# Fitting an antibody to the helices of VirB7

A helical surface that mixes greasy and polar side chains sets a binder two tasks: cover the exposed hydrocarbon, and give the nearby charges and amides something in return for the water they lose. That is the problem posed by this site on VirB7, a putative type IV secretion system lipoprotein from Cellvibrionaceae, where leucine, isoleucine, valine and alanine sit among lysines, asparagines and acids.

The target sequence: MKKLFPIALAVALLAGCSKPSPLHQSMEDMGGAFNAMKDSDSIPAIKEQVALFKAGLNIAKDQPVRPEDQATFDEGIEELNILVVSIEAAVAANNLPVAKELMGKLGDARKKYHDKLGVKKK

The starting antibody Fv: VH: QVQLVQSGAEVKKPGESVKVSCKASGYTITSGLMHWVRQAPGQGLEWMGWILVKYNITQYNEKFKGRVTITADKSTSTAYMELSSLRSEDTAVYYCARDYYGLDYWGQGTTVTVSS VL: DIQMTQSPSSLSASVGDRVTITCKASQNIYQLLAWYQQKPGKAPKLLISSASRLQSGVPSRFSGSGSGTDFTLTISSLQPEDFATYFCQQYLSTTYTFGQGTKVEIK

Backbone model:
């Protein structure tokens, strides 16, 4: 039964350990989309990245969190949604400067709620 | 408890305008989007536009652009939709709906009838 | 605009039947799809968001699946109160679009 010490078992365990939670994965997807949109000057490219951010946010909204974190998490989810929709509106209006300003606020909000929720790894 | 209460039914003539109100309670109207959706008799749902009340930003369905204006009054927690230059094909039930990852709460609907 | 096409446009079923309604988007909308139920004379009611997330108070006989362009609403055992019209709706784009609706009628 313990003949599973072969490399295959170790790889399986590492693969299992490397799978992030849906919340963690959605946060990474949102981070990647955010970085890509803030580095772009292309309205079509920004539109695509906002869509990816929105998809990730929608997954994150539905994930379980500790009961003591629930109120702060919900507040963050709501603020991020408002900012995402505002960026979408600026992009629809072809207003790149306003979109970029709102991306700054989106970045600030992400950092604020990461800090409040103690999502820091040490 | 989230509730959206709309103004009463309206009968209009072609060329007139109609303004429908939607009073929100049980949540803060500045916390998200308010949508307007209509449904002609026997037909499906048609999105008209939304307002992001916090920033006073709107987007309209191009079909209605130039004829539709969506506004909100934060002090009364009320959204409004005004449709101008009415035609008989504008006869429909008009709904307001809150957006929170889908249209999760709807008003009761306001019937607007446009007839000669 | 993103077009949403529902199938079928209507169906007849009996209490206890399994009902399946499909919705196809003209482009990838990820999982940003909602399902609504509407009874005559009433406002639509949100049943499912995120393609598969049941809203609070929605019976577990309702389920949704799919991502990308192809989505399904399933009612596992149809009840008398489930005879209604069902709409899918994409919310990827800020210009929201609905499917044309599927009327579920008593056989």
């Amino acid at each position: 039964m313990k003949k599973l010490f072969p490399i295959a078992l170790a790889v399986a365990l590492l693969a299992g350990c490397s799978k992030p939670s849906p919340l963690h994965q959605s946060m990474e997807d949102m981070g990647g989309a955010f970085n890509a949109m803030k580095d772009s000057d292309s309205i079509p490219a920004i539109k695509e990245q906002v869509a990816l951010f929105k998809a990730g946010l929608n997954i994150a909204k539905d994930q379980p969190v500790r009961p003591e974190d629930q109120a702060t998490f919900d507040e963050g989810i709501e603020e991020l949604n408002i900012l995402v929709v505002s960026i979408e509106a600026a992009v629809a209006a072809n207003n790149l400067p306003v979109a970029k300003e709102l991306m700054g606020k989106l970045g600030d909000a992400r950092k604020k709620y990461h800090d409040k929720l103690g999502v820091k790894k040490k | 408890q989230v509730q959206l209460v709309q103004s009463g039914a309206e009968v209009k003539k072609p060329g007139e305008s109609v303004k429908v109100s939607c009073k929100a309670s049980g949540y803060t109207i500045t916390s998200g989007l308010m949508h307007w959706v209509r449904q002609a008799p026997g037909q499906g749902l048609e999105w008209m536009g939304w307002i992001l009340v916090k920033y006073n930003i709107t987007q309209y369905n191009e079909k209605f652009k130039g004829r539709v204006t969506i506004t909100a009054d934060k002090s009364t927690s009320t959204a409004y939709m005004e449709l101008s230059s009415l035609r008989s094909e504008d006869t429909a039930v008009y709904y307001c709906a809150r957006d929170y990852y889908g249209l999760d709460y709807w008003g009761q609907g306001t019937t607007v009838t446009v007839s000669s | 605009d993103i077009q949403m096409t529902q199938s079928p446009s209507s169906l007849s079923a009996s209490v206890g039947d399994r009902v399946t309604i499909t919705c196809k988007a003209s482009q990838n909308i990820y999982q940003l799809l909602a399902w609504y139920q509407q009874k005559p004379g009433k406002a639509p009611k949100l049943l499912i968001s995120s393609a598969s997330r049941l809203q609070s108070g929605v019976p577990s006989r309702f389920s949704g699946s799919g991502s990308g362009t192809d989505f399904t609403l399933t009612i596992s055992s149809l009840q008398p109160e489930d005879f209604a019209t069902y709409f899918c709706q994409q919310y990827l784009s800020t210009t929201y679009t609905f499917g044309q609706g599927t009327k579920v009628e008593i056989k």

Every structure here is predicted, and every verdict on binding is computed from those models rather than measured. Numbering runs sequentially along each chain. Antibody residues are marked heavy or light, and the rest belong to the target.

At the start, the heavy chain covers I82, V85 and A89 and reaches toward L57 and I77. The light chain lies along A51 to D62. Each design is built on the best design so far and compared with it.

## Heavy Y101F

This swap is predicted to boost binding. In CDR-H3, the tyrosine rests against L57, N58, K61, I77 and N81, and hydrogen-bonds to the I77 backbone. Phenylalanine keeps all five neighbors while giving up that bond, and heavy S31 settles against E78. Perhaps the hydroxyl costs more to bury in this partly greasy pocket than its bond repays. Heavy F101 carries forward.

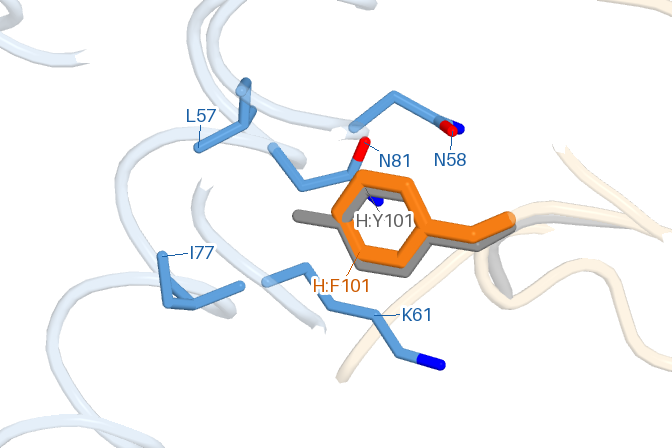
Heavy Y101F among L57, N58, K61, I77 and N81, with the old side chain gray, the new one orange and target residues blue. These views use one predicted model apiece and draw its polar contacts as dashes; the description keeps to bonds found in a majority of the models.

## Heavy F101H + light R53K

Together these are expected to hurt badly. The model no longer places the antibody reliably, so there are no new contacts to read. Histidine is smaller and more polar than the ring it replaces beside L57 and I77, while lysine retains the charge that paired with D62. That makes histidine the likelier culprit, though neither swap is isolated. Both are dropped.

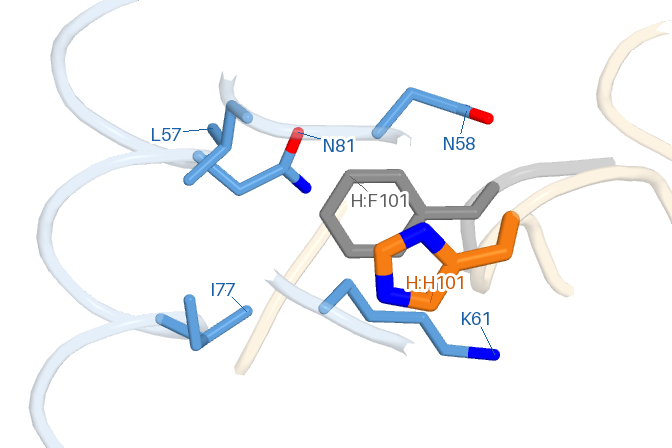
Heavy F101H laid onto the earlier design's pose, with L57, N58, K61, I77 and N81.

## Heavy L33W + light Y91L

Predicted binding holds steady. Tryptophan at heavy 33 leans on V85, as leucine did. Leucine at light 91 loses the hydrogen bond to N58 but retains the one to K54, which uses its backbone. Either both changes matter little or they cancel, and neither is kept.

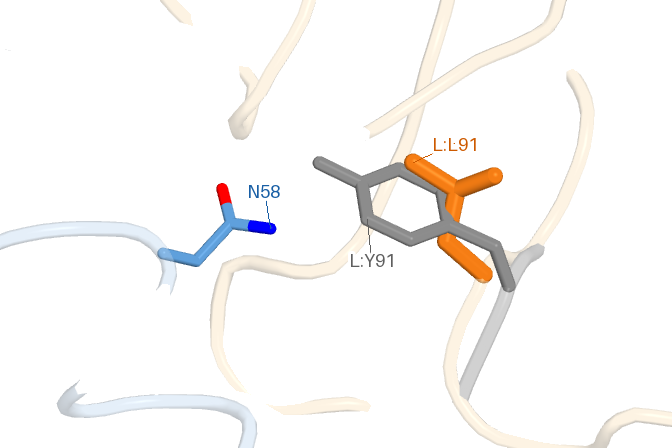
Light Y91L beside N58.

## Heavy G32S + light R53M + light Y96F

The trio is expected neither to help nor to hurt. Heavy 32 only grazes I82 in either form, and light 96 has no lasting target contact. Methionine at light 53 still lies against D62 but cannot form arginine's salt bridge, suggesting that this charge pair is dispensable here. The best design so far stands.

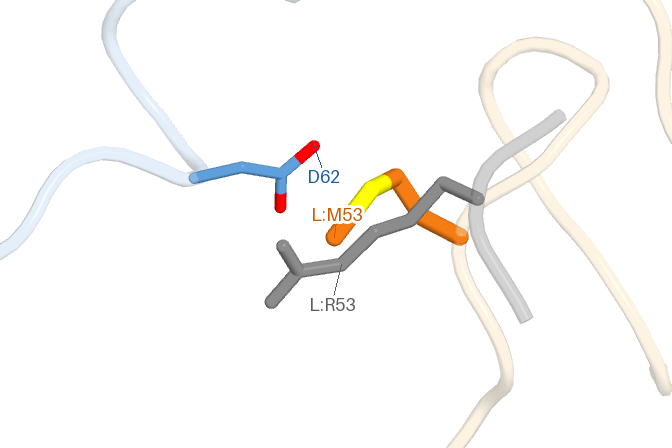
Light R53M next to D62.

## Heavy L52V + light R53Y + light L92V

No real change in binding is predicted. The shorter heavy V52 keeps I82 and loses S86, while light Y53 touches D62 without a salt bridge. Light V92 trades contact with A51 for a backbone hydrogen bond to K54. Elsewhere, light T94 gains a backbone bond to E88 and heavy S31 leaves E78. Gains and losses seem to balance, and the swaps are set aside.

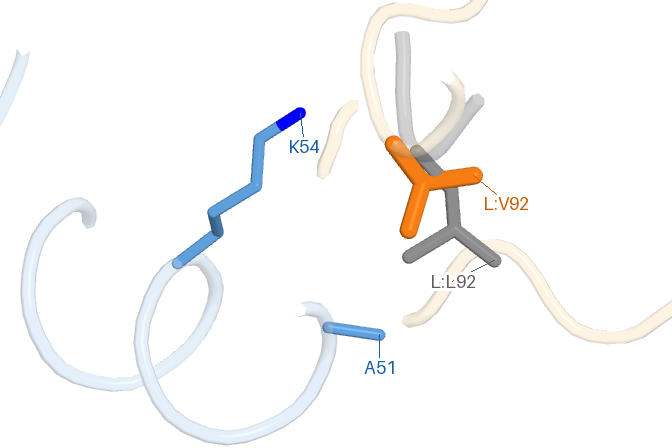
Light L92V with A51 and K54.

## Light L92Y

On its own, this swap leaves predicted binding about level. Tyrosine meets A51 just as leucine does. Light Y30 picks up a hydrogen bond to E48 and light Q31 nestles against A55, without evident benefit. The position appears to have room for a ring but no need of one, so leucine stays.

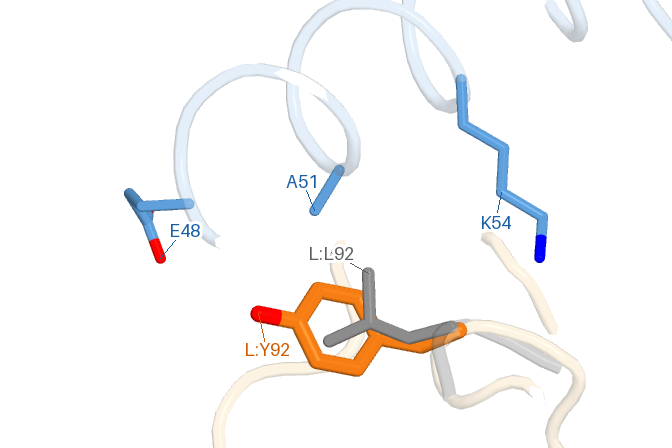
Light L92Y near E48, A51 and K54.

## Heavy F101Y + light L92I

This pair is predicted to diminish binding. Isoleucine preserves the A51 contact. The restored tyrosine has the same five neighbors as phenylalanine, this time without the bond to I77, and heavy S31 slips off E78. An unsatisfied hydroxyl is a plausible cost and agrees with the first design, although isoleucine may contribute. Neither swap survives.

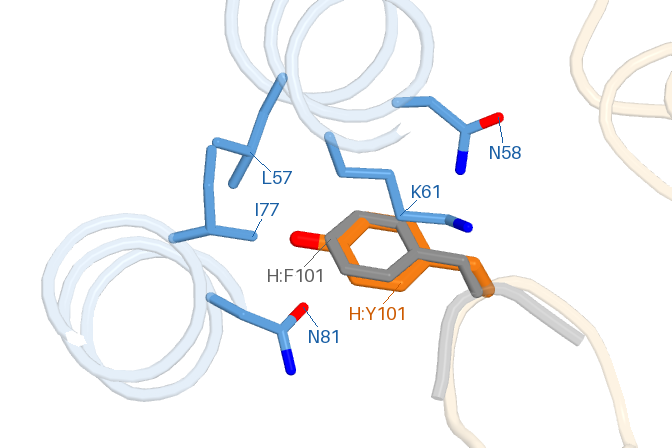
Heavy F101Y surrounded by L57, N58, K61, I77 and N81.

## Heavy S31T + heavy F101Y + light L92D

A steep drop in binding is predicted, and no trustworthy docked arrangement emerges. Besides returning the hydroxyl to heavy 101, the design adds a branch where heavy S31 met E78 and a charge where light L92 covered A51. Any of these could be unwelcome, and the blame cannot be divided. All are discarded.

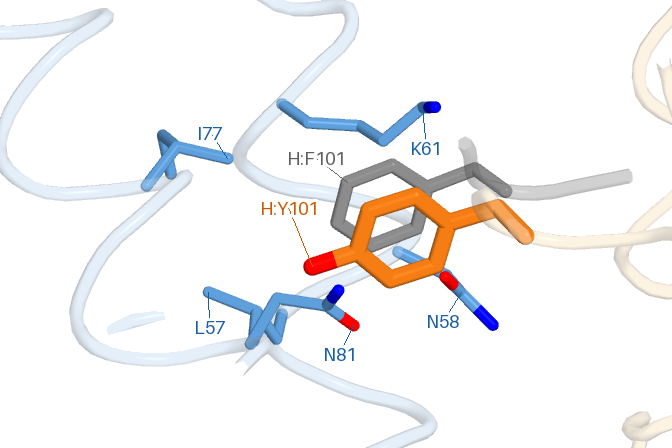
Heavy F101Y with L57, N58, K61, I77 and N81.

## Heavy Y100D + light S50T

These swaps are expected to hurt. Heavy Y100 lies against K61, and the short aspartate finds no stable partner despite its complementary charge. Light S50 hydrogen-bonds to N58, whereas threonine merely brushes N58, K61 and D62, perhaps because its methyl misaligns the hydroxyl. Either loss could account for the result, so both original residues remain.

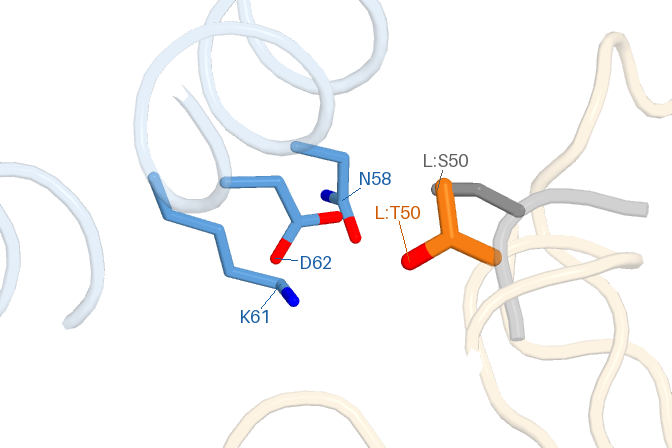
Light S50T facing N58, K61 and D62.

## Heavy T30I

Here the prediction scarcely moves. Threonine only skims I82, isoleucine makes no consistent contact, and heavy S31 loses its hold on E78. Extra hydrocarbon presumably offers little where it does not reach the target. The swap is not retained.

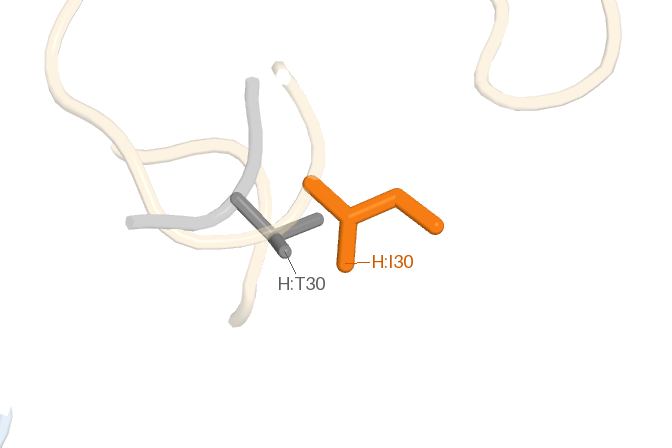
Heavy T30I, with no target residue close enough to draw.

## Heavy Y55F + light Y30R + light Y91F

Replacing these three tyrosines is expected to make little difference. Heavy F55 loosens from I82, only glancing off it and S86. Light R30 keeps L52 but loses A55, light F91 lacks the hydroxyl to bond with N58, and heavy S31 leaves E78. The contacts do not explain why these losses cost so little. The best design so far is unchanged.

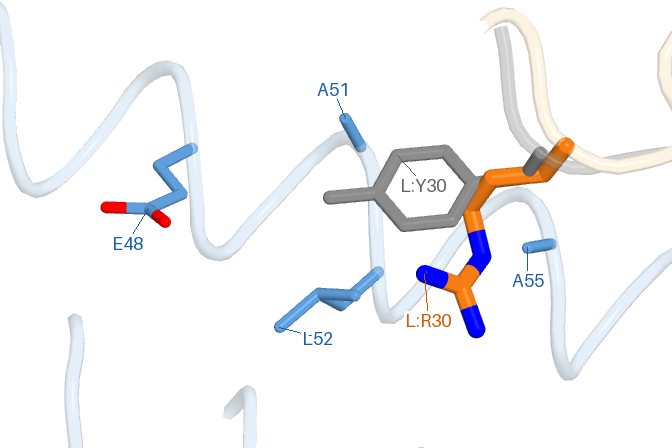
Light Y30R alongside E48, A51, L52 and A55.

## Heavy L52A + light R53K

The combination is expected to help. Alanine gives up leucine's contact with I82 and only just reaches S86, while lysine maintains the D62 salt bridge. Around them the interface shifts: heavy Y55 reaches K105, heavy Y100 meets I77, and light S50 bonds to K61. The heavy S31 contact with E78 disappears, as do hydrogen bonds from light Q31 to A55 and light Y91 to K54.

Trimming heavy 52 may let the loops seat differently, but the credit belongs to the pair. Light K53's presence here also strengthens the suspicion that histidine caused the earlier collapse. Both swaps carry forward.

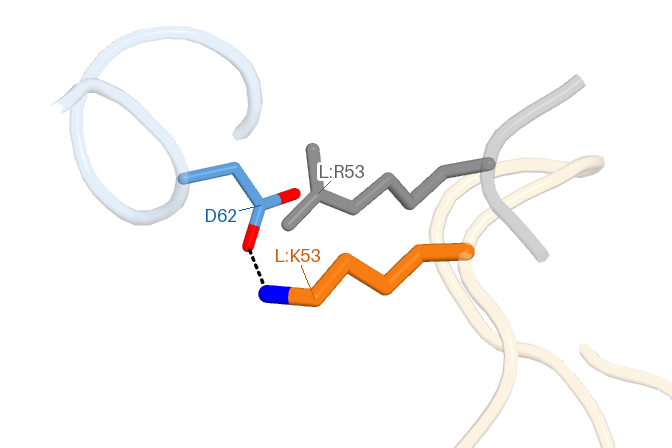
Light R53K beside D62.

## Light L32T

Binding is predicted to stay much the same. Leucine spans K54, A55 and N58, while the smaller threonine touches only N58. Light Y91 now presses against N58 too, possibly making up the difference. Leucine remains in the best design so far.

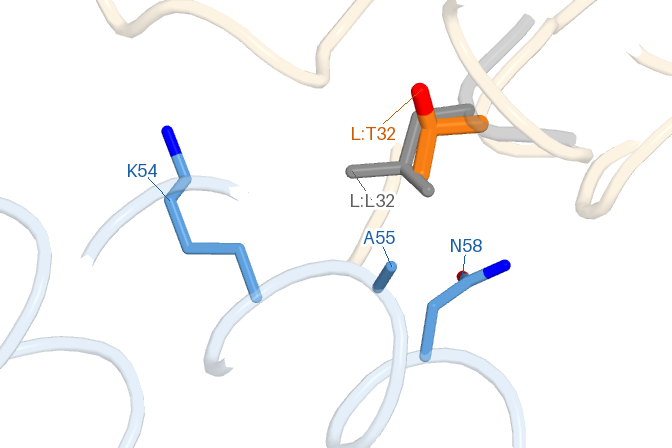
Light L32T with K54, A55 and N58.

## Heavy Y55L + light L32W + light S93T

This set is predicted to diminish binding sharply. Heavy Y55 had covered I82, L83, L102 and K105, of which leucine keeps only I82. Light T93 loses serine's faint contacts with K54 and E88.

Light W32 has the same neighbors as leucine, but light Y30 comes off A55 and light S50 loses its bonds to K61 and D62, even as light Y91 regains its backbone bond to K54. The bulky indole may be prying the light chain away, though it is not tested alone. None of the swaps is kept.

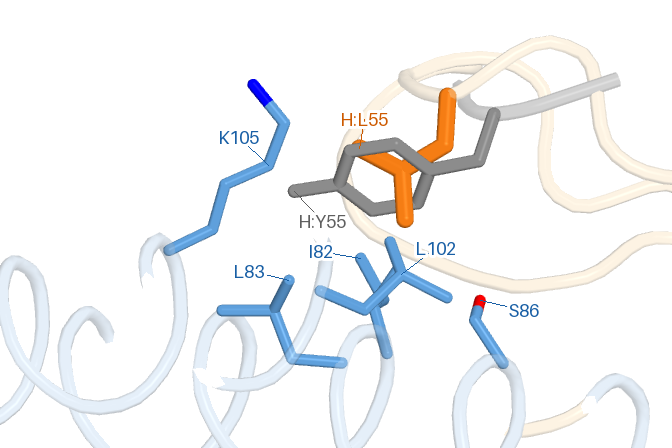
Heavy Y55L near I82, L83, S86, L102 and K105.

## Heavy Y55L + light Y30F + light L32T

This set is predicted to boost binding. Heavy L55 again retains only I82, so that shrinkage alone is unlikely to explain the previous drop. Light F30 covers L52 as well as A55, a greasy patch suited to a plain aromatic ring. Light T32 keeps just N58, light Y91 closes against N58, and heavy Q59 gains A89.

Since light L32T was neutral alone, the gain probably involves the other swaps or their interplay. All three are kept.

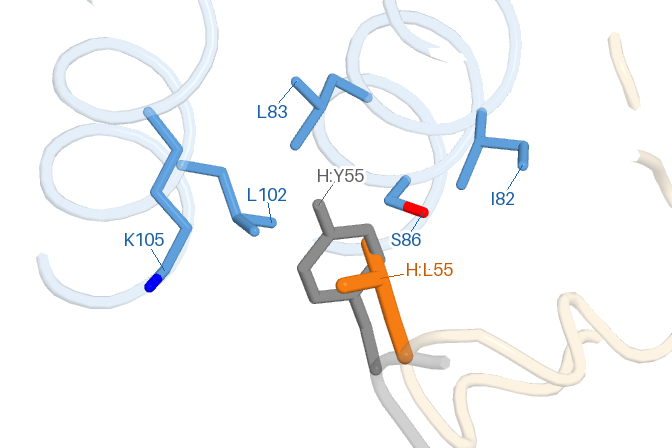
Heavy Y55L shown with I82, L83, S86, L102 and K105.

## What this target wants

The best design overall carries heavy L52A + Y55L + Y101F and light Y30F + L32T + R53K. Its modelled interface is confident, and its predicted binding is far better than at the start.

Its sequence: VH: QVQLVQSGAEVKKPGESVKVSCKASGYTITSGLMHWVRQAPGQGLEWMGWIAVKLNITQYNEKFKGRVTITADKSTSTAYMELSSLRSEDTAVYYCARDYFGLDYWGQGTTVTVSS VL: DIQMTQSPSSLSASVGDRVTITCKASQNIFQTLAWYQQKPGKAPKLLISSASKLQSGVPSRFSGSGSGTDFTLTISSLQPEDFATYFCQQYLSTTYTFGQGTKVEIK

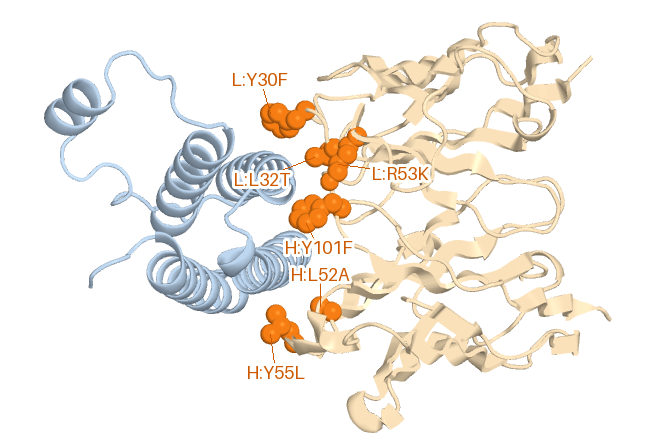
The final complex, with the target pale blue, the binder pale orange and side chains that differ from the start as orange spheres.

The predictions favor phenylalanine at heavy 101, in the pocket bounded by L57, N58, K61, I77 and N81. This is the clearest lesson, because a single swap isolates it. Hydrophobic cover continues with heavy Y100 on I77 and E78, heavy L33 and W50 on V85, heavy L55 on I82, and light F30 on L52 and A55. Small residues at heavy 52 and light 32 fit the favored combinations.

The polar stretch is served by light S50, whose small hydroxyl side chain bonds to N58, K61 and D62, and by light Y91 at N58. Light K53 pairs with D62 and heavy K54 with E79, although uncharged residues at light 53 are tolerated.

The models argue against tyrosine or histidine at heavy 101. They also counsel caution with aspartate at heavy 100 or light 92, threonine at light 50 and tryptophan at light 32, each seen only alongside other swaps in a design predicted to bind less well.